Student: Which surface of the target, a bacterial DUF2283 domain-containing protein, does this minibinder cover? Here are the sequences.

Target: MKIKYDPEADVLILILRDVPPVDAVEEEGGVIISYGEDNKPVSVEFLNASSHNIIDNNELNITLQTSKTASLL

Starting binder: QKKYRVSDEAFYLVLEYVEEDEEEIEEMMEEAMAALAAAGGGSPEIIARVRYYYQTLLLLRRIKKHIINILEERRNQ

Folding the sequences together gives this model.
């Protein structure tokens, strides 16, 4: 999956699958899950990620592509 | 008001994706640490790779903790 952080919005984004979303549901506490046509998660957004202690503001601008690709670099 | 919430099953599927990547990063970090030991500990490139994997693992674990806390709060209601 890919992991992106937008420091201006304070939003952490997980991209689980590279498919277009067709629906999204917001959970109380600032978590948004987007779903594909198979009704399974495609992406997750964590609003206010630093306030929820998910992101350390002193460690900025993490852009990750995790999977077998990361093992070669 | 919203008619529905994120299902527990959706959160468990997200946890599954995070845990798969966590396992891959742990394996890559173990390989990088072994390579660093083989290089005598002085390879700046390999040190940077180990640091990157470690920071990634910490982030993945905080993501898991946040999701687990949401699920635990649901059970206490």
């Amino acid at each position: 999956m890919k992991i992106k952080y937008d420091p201006e919005a304070d939003v952490l984004i997980l991209i689980l699958r590279d498919v277009p979303p067709v629906d999204a549901v917001e959970e109380e506490g600032g978590v948004i899950i987007s779903y594909g046509e198979d009704n399974k998660p495609v992406s997750v957004e964590f609003l206010n990620a630093s306030s929820h202690n998910i992101i350390d503001n002193n460690e900025l601008n993490i852009t990750l592509q995790t999977s077998k690709t990361a093992s070669l670099l | 008001q919203k008619k529905y919430r994120v299902s527990d099953e959706a959160f468990y599927l997200v946890l599954e994706y995070v845990e798969e990547d966590e396992e891959e990063i742990e394996e890559m970090m173990e390989e990088a640490m072994a390579a660093l030991a083989a290089a005598g500990g002085g390879s700046p490139e390999i040190i940077a790779r180990v640091r990157y994997y470690y920071q990634t693992l910490l982030l993945l674990r905080r993501i898991k903790k946040h999701i687990i806390n949401i699920l635990e709060e649901r059970r206490n209601q």

Tutor: Its two helices lie across a largely hydrophobic face formed by target strand residues such as I3, L12, L14, I33, F46 and L64, with the acidic E27 at the edge. Nothing here is measured, as all structures and binding effects come from computation.

Student: The first candidate carries D21→T, in the binder's first helix. How does it fare?

Tutor: The modelled interaction gets stronger. Aspartate hydrogen-bonds to target T66 and the backbone of target M1, whereas threonine simply rests against M1. Those bonds may not repay the cost of partly burying a charge. This becomes the best design so far.

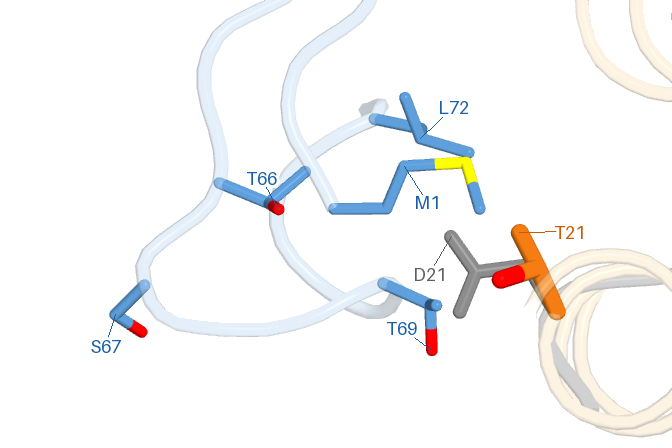
D21→T near target M1 and T66, with the old side chain gray, the new one orange and target residues blue. In every panel, a dashed line is a polar contact in that particular model; the description keeps to bonds found in a majority of the models.

Student: What about F11→L/I46→L, one in each helix?

Tutor: The pair is computed to be unfavorable. Binder F11 lies against target E27 and I33, while the smaller leucine only grazes I33. Neither residue at binder position 46 has a lasting target contact. Losing the ring is a plausible cause, though the substitutions are not tested separately.

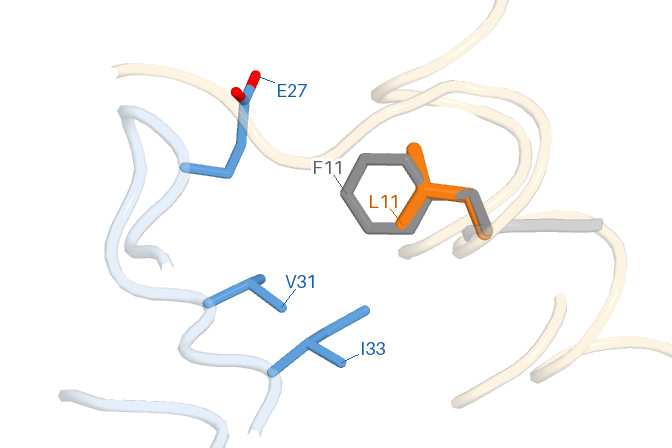
F11→L beside target E27, V31 and I33.

Student: And I63→M, in the second helix?

Tutor: Predicted binding is essentially unchanged. Isoleucine touches target L12, L14 and F46, and methionine keeps these while reaching target I3. Its flexibility may offset the extra reach. The design with just D21→T stays.

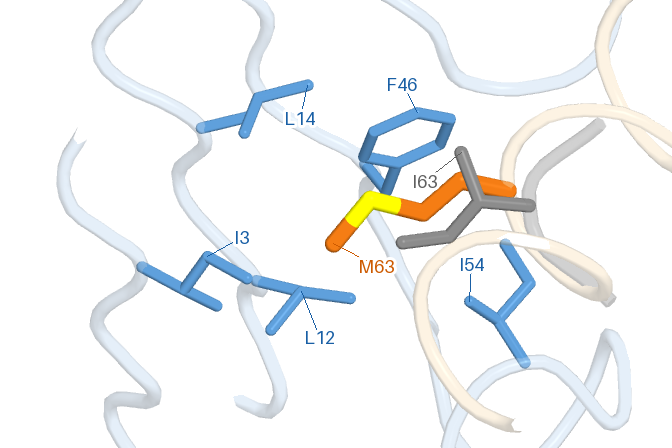
I63→M among target I3, L12, L14 and F46.

Student: What does A10→F do in the first helix?

Tutor: It gives a poorer predicted binder. Alanine touches target Y35, and phenylalanine adds V25, I33, N39 and P41. However, binder V6 loses its backbone hydrogen bond to target E27, suggesting that the ring crowds this end of the interface. Alanine stays.

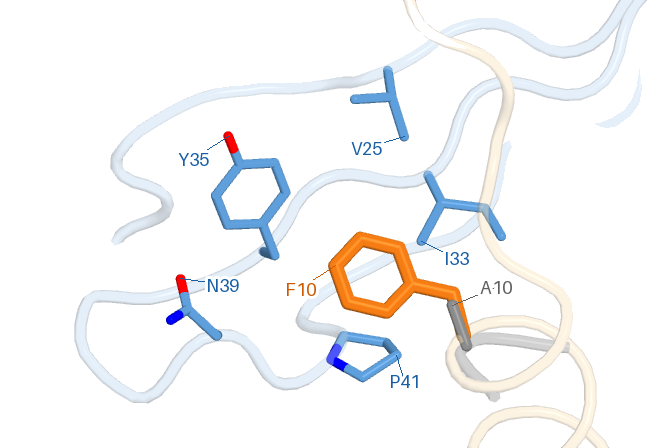
A10→F with target V25, I33, Y35, N39 and P41.

Student: How about S7→Y/V14→M, in the same helix?

Tutor: That candidate is expected to be a much weaker binder. Binder S7 brushes target Y35, but tyrosine finds no stable partner. Methionine at 14 keeps target V44 and trades P41 for I33, while binder V6 loses its side-chain contacts with target E27 and I33. Either larger residue might disturb how the helix sits.

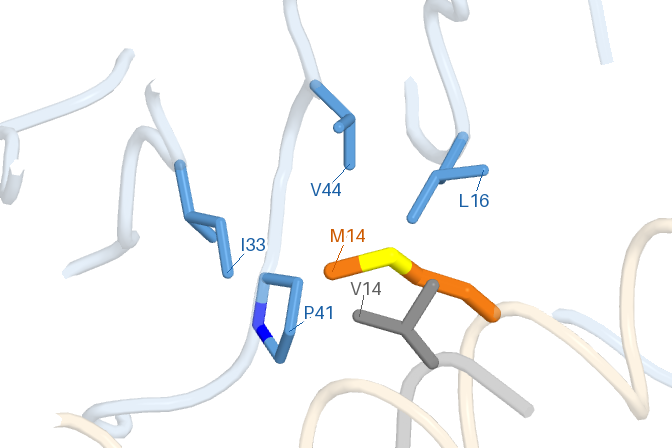
V14→M near target I33, P41 and V44.

Student: What happens with F11→Q/Y52→I?

Tutor: The modelled interaction gets weaker. Glutamine only skims target E27 and I33, where phenylalanine sits firmly. In the second helix, isoleucine gives up the tyrosine's contacts with target L64 and L72. Both changes remove an aromatic ring from the interface, so either could be responsible.

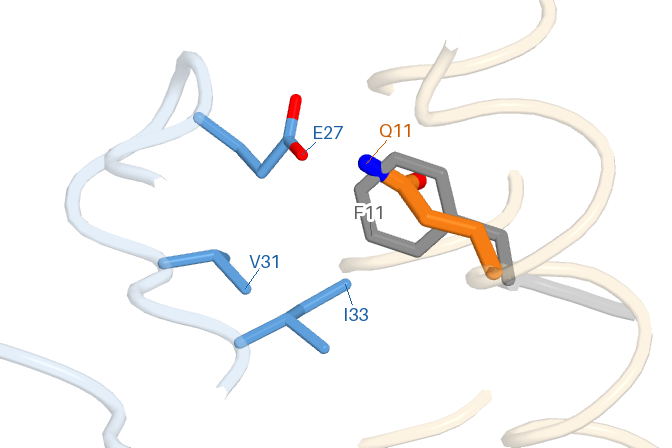
F11→Q next to target E27, V31 and I33.

Student: And Y53→G, in the second helix?

Tutor: It is predicted to destabilize the complex severely. Neither residue has a persistent target contact, yet the binder shifts and its Y52 loses target L72. Glycine favors helices poorly and leaves a gap, so the damage may lie within the binder itself.

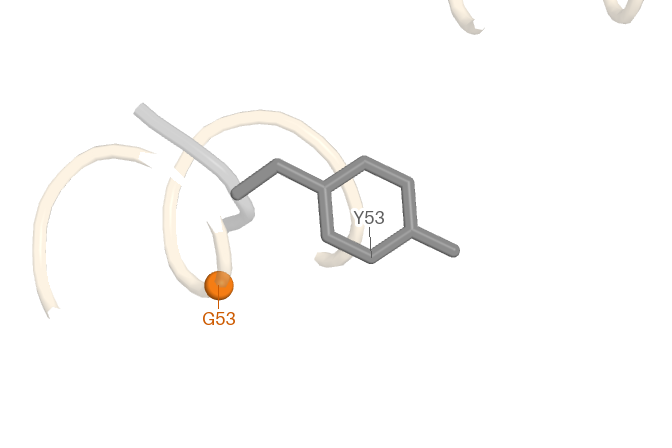
Y53→G, with the old binder laid onto the new pose and no target residue close enough to draw.

Student: What about Y53→W?

Tutor: This is computed to be about neutral. Tryptophan reaches target L73, which tyrosine does not, but binder Y52 loses target L72 and binder F11 loses target E27. Perhaps either large ring supports the fold. The best design so far still carries only D21→T.

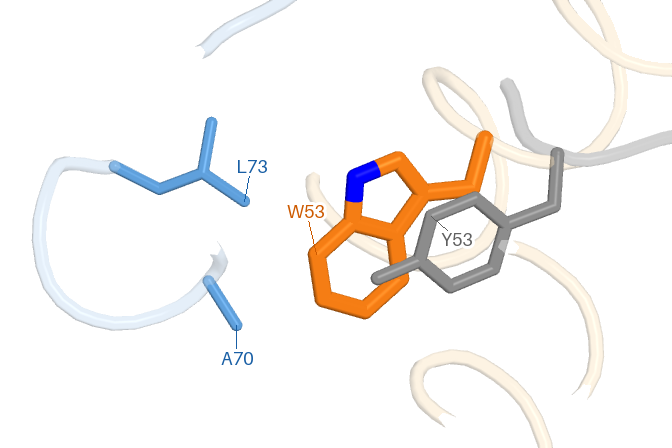
Y53→W near target A70 and L73.

Student: How does L59→K fare, further along that helix?

Tutor: It is a far poorer predicted binder. Leucine nestles against target I54, whereas lysine leans on target I62. Binder R62 also loses its hydrogen bond to the target I54 backbone and pairs with target D56. A charge probably suits this hydrophobic spot badly and unsettles its neighbor.

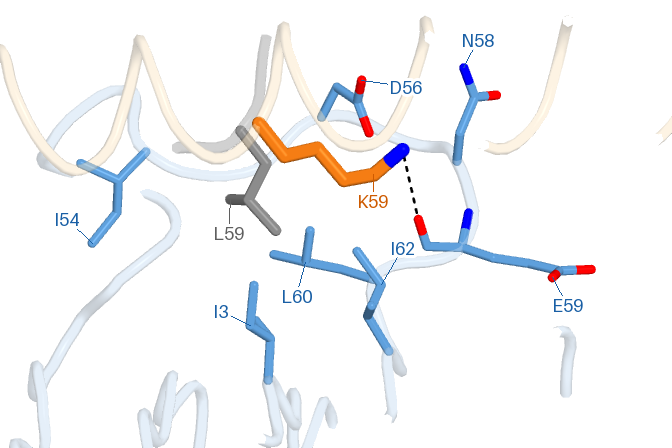
L59→K with target I54, D56 and I62.

Student: And R5→N, in the loop before the first helix?

Tutor: The modelled interaction holds about level, and the substitution is left behind. In the best design so far, arginine only brushes target V25, E26 and E27, and asparagine has no regular partner. Binder V6 loses its backbone bond to target E27, so that loss alone need not be costly.

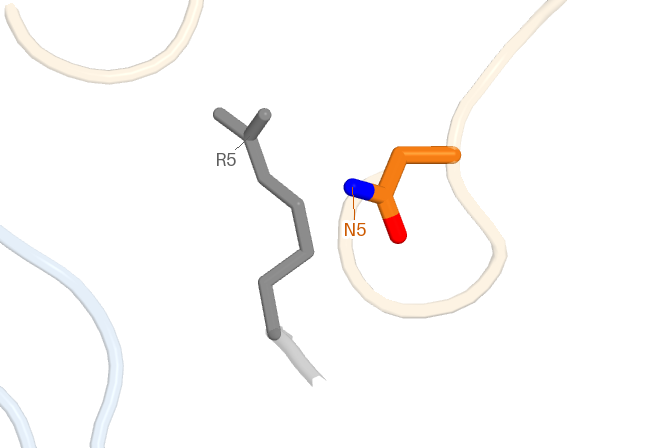
R5→N, with the old binder laid onto the new pose and no target residue near enough to show.

Student: What comes of V6→R/H66→Y, one in each helix?

Tutor: Together they are predicted to stabilize the complex. Valine sits by target V25, E27 and I33, while arginine forms a salt bridge with target D23, hydrogen-bonds to N39 and lies against Y35. Tyrosine keeps the histidine's contacts with target F46, H52 and I54, reaches V31, and hydrogen-bonds to H52 and the G29 backbone. The binder also shifts. Both longer side chains seem to find suitable polar partners, but neither can take sole credit. Both join D21→T in the best design so far.

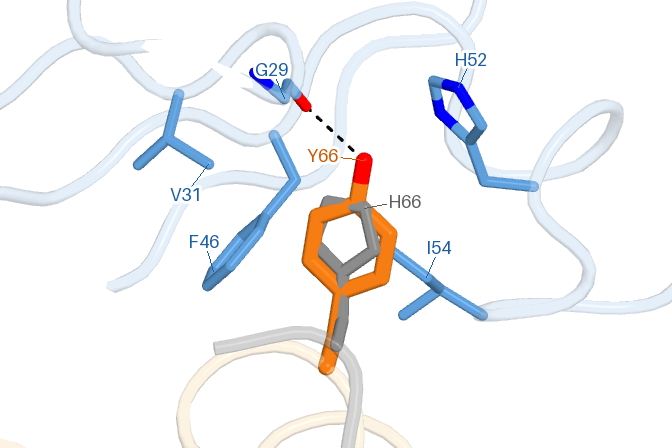
H66→Y among target G29, V31, F46, H52 and I54.

Student: What about I70→R, late in the second helix?

Tutor: It is computed to be strongly unfavorable. Isoleucine rests on target E28, and arginine adds a salt bridge and a bond to that residue's backbone. Meanwhile, binder A10, L60 and Y66 lose touch with target Y35, I3 and G29, respectively. An exposed charge pair may be worth less than the packing it disturbs.

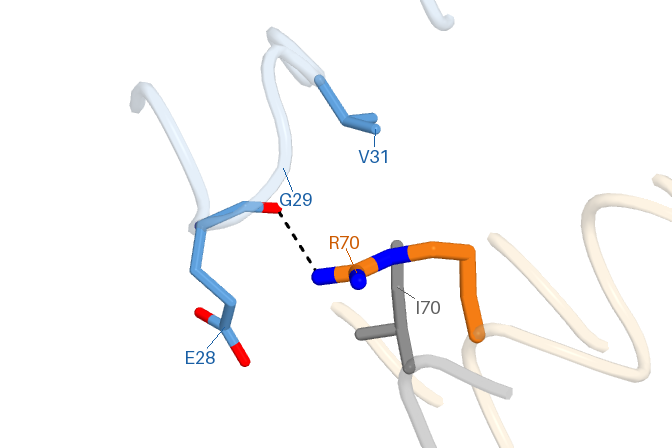
I70→R beside target E28, G29 and V31.

Student: And R62→I, in the same helix?

Tutor: Expect a much weaker binder, although its placement is too uncertain to describe new contacts. Arginine lies along target I54, hydrogen-bonds to its backbone and forms a salt bridge with target E59. Isoleucine's side chain can make neither polar link, which may remove an anchor.

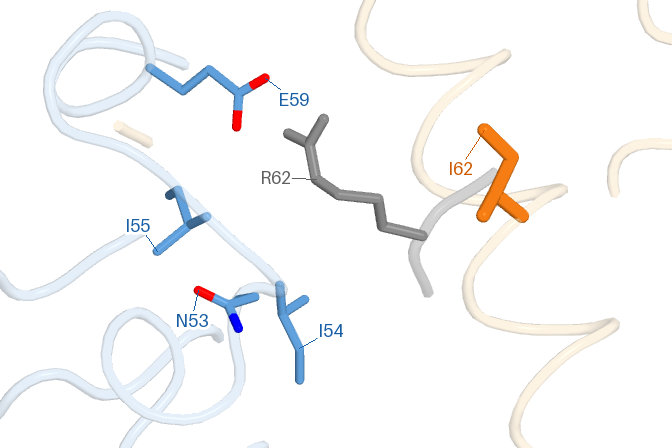
R62→I near target I54 and E59, with the variant laid onto the earlier design's pose.

Student: How does R6→Y/L59→M do?

Tutor: It makes a poorer predicted binder. Tyrosine loses the arginine's links to target D23, Y35 and N39. Leucine at 59 touches target I54 and I62, while methionine keeps I62 and exchanges I54 for I3, L12 and I55. Losing the arginine is a reasonable suspect, but methionine could contribute.

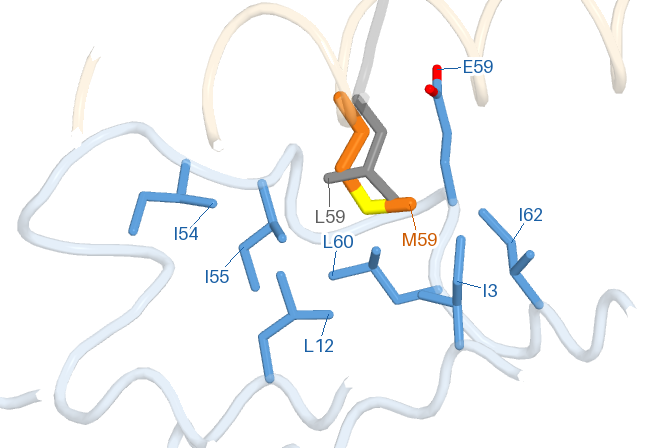
L59→M among target I3, L12, I54, I55 and I62.

Student: What about Y17→F/I70→L?

Tutor: The modelled interaction gets much weaker. Binder Y17, in the first helix, hydrogen-bonds to the backbones of target M1 and K68 and touches target T69, A70 and L73. Phenylalanine, lacking the hydroxyl, loses these and lies against target M1 and L16. Leucine at 70 only glances off target E28, where isoleucine rests. Either change could matter.

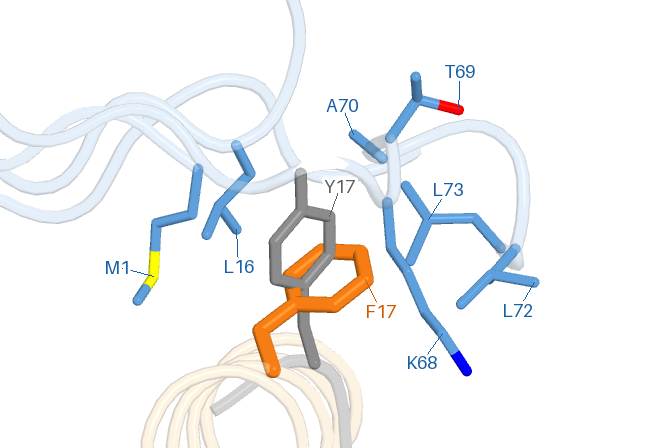
Y17→F with target M1, L16, K68, T69 and A70.

Student: And I63→V?

Tutor: This candidate is expected to be a stronger binder. Valine keeps target F46 but lets go of L12 and L14. Binder L59 now reaches target L12, and binder T21 and I25 meet target T66. Since the longer methionine makes no predicted difference in an earlier design, size alone is an incomplete explanation, but valine may let the helices settle better here. It joins the best design so far.

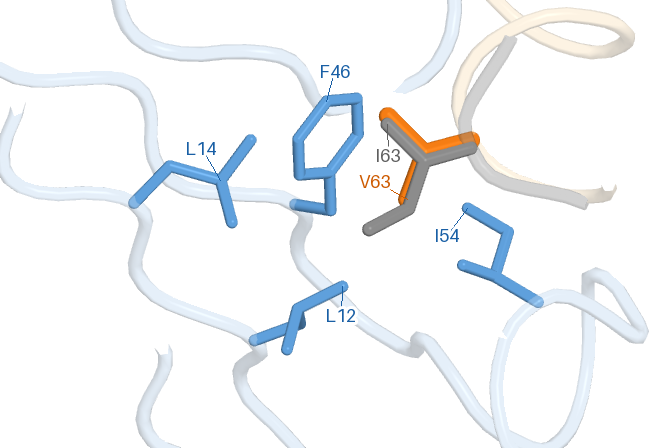
I63→V near target L12, L14 and F46.

Student: What does L60→F/Y66→W do in the second helix?

Tutor: The pair is predicted to destabilize the complex greatly. Phenylalanine keeps the leucine's contact with target I3 and adds M1. Tryptophan retains target F46, H52 and I54 but loses V31 and the tyrosine's hydrogen bonds to G29 and H52. The binder shifts, and its L13 leaves target L72 and L73. Added bulk, lost bonds or both could explain it.

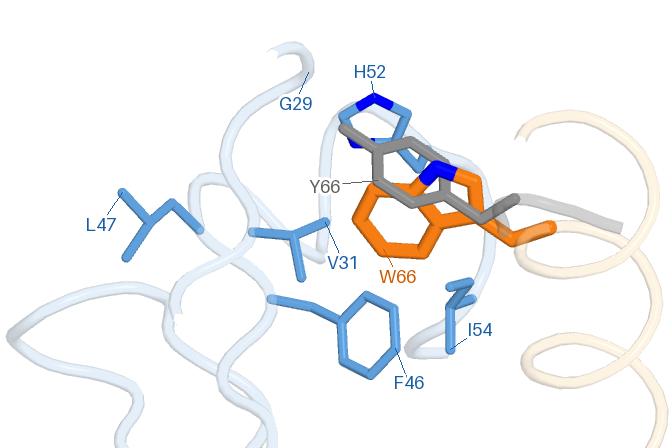
Y66→W with target G29, V31, F46, H52 and I54.

Student: Which design comes out best overall?

Tutor: The one carrying V6→R/D21→T/I63→V/H66→Y. It is a far better predicted binder than the start, with a confidently modelled interface.

Final binder: QKKYRRSDEAFYLVLEYVEETEEEIEEMMEEAMAALAAAGGGSPEIIARVRYYYQTLLLLRRVKKYIINILEERRNQ

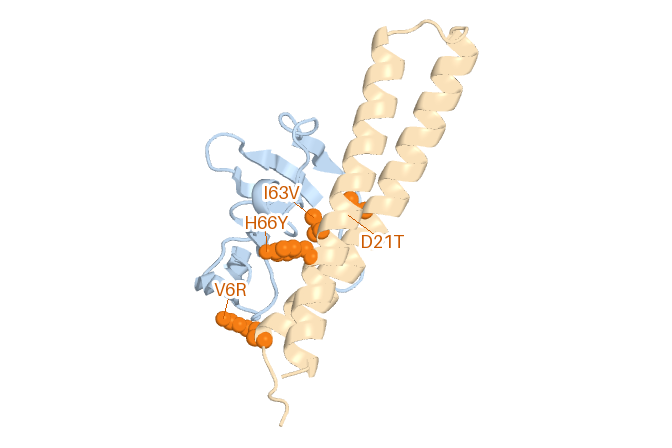
The whole final complex, with the target pale blue, the binder pale orange and side chains that differ from the start as orange spheres.

Student: So what does this target want from a binder?

Tutor: The predictions favor a closely fitting hydrophobic center with polar anchors around it. On the binder, that means leucine at 59 against target L12 and I54, valine at 63 over target F46, small alanine at 10 by target Y35, and uncharged threonine at 21 by target M1. Binder R62 appears to anchor the edge at target I54 and E59. Binder R6 and Y66 are favored as a pair, reaching target D23 and N39 on one side and G29 and H52 on the other. Binder F11, Y17 and Y52 look worth keeping, though they are only changed alongside other residues.

The predictions argue against bulk at binder position 10, glycine at 53, lysine at 59, isoleucine at 62 and arginine at 70. They also caution against adding contacts for their own sake, since a side chain can touch more of this target while its neighbors lose their fit.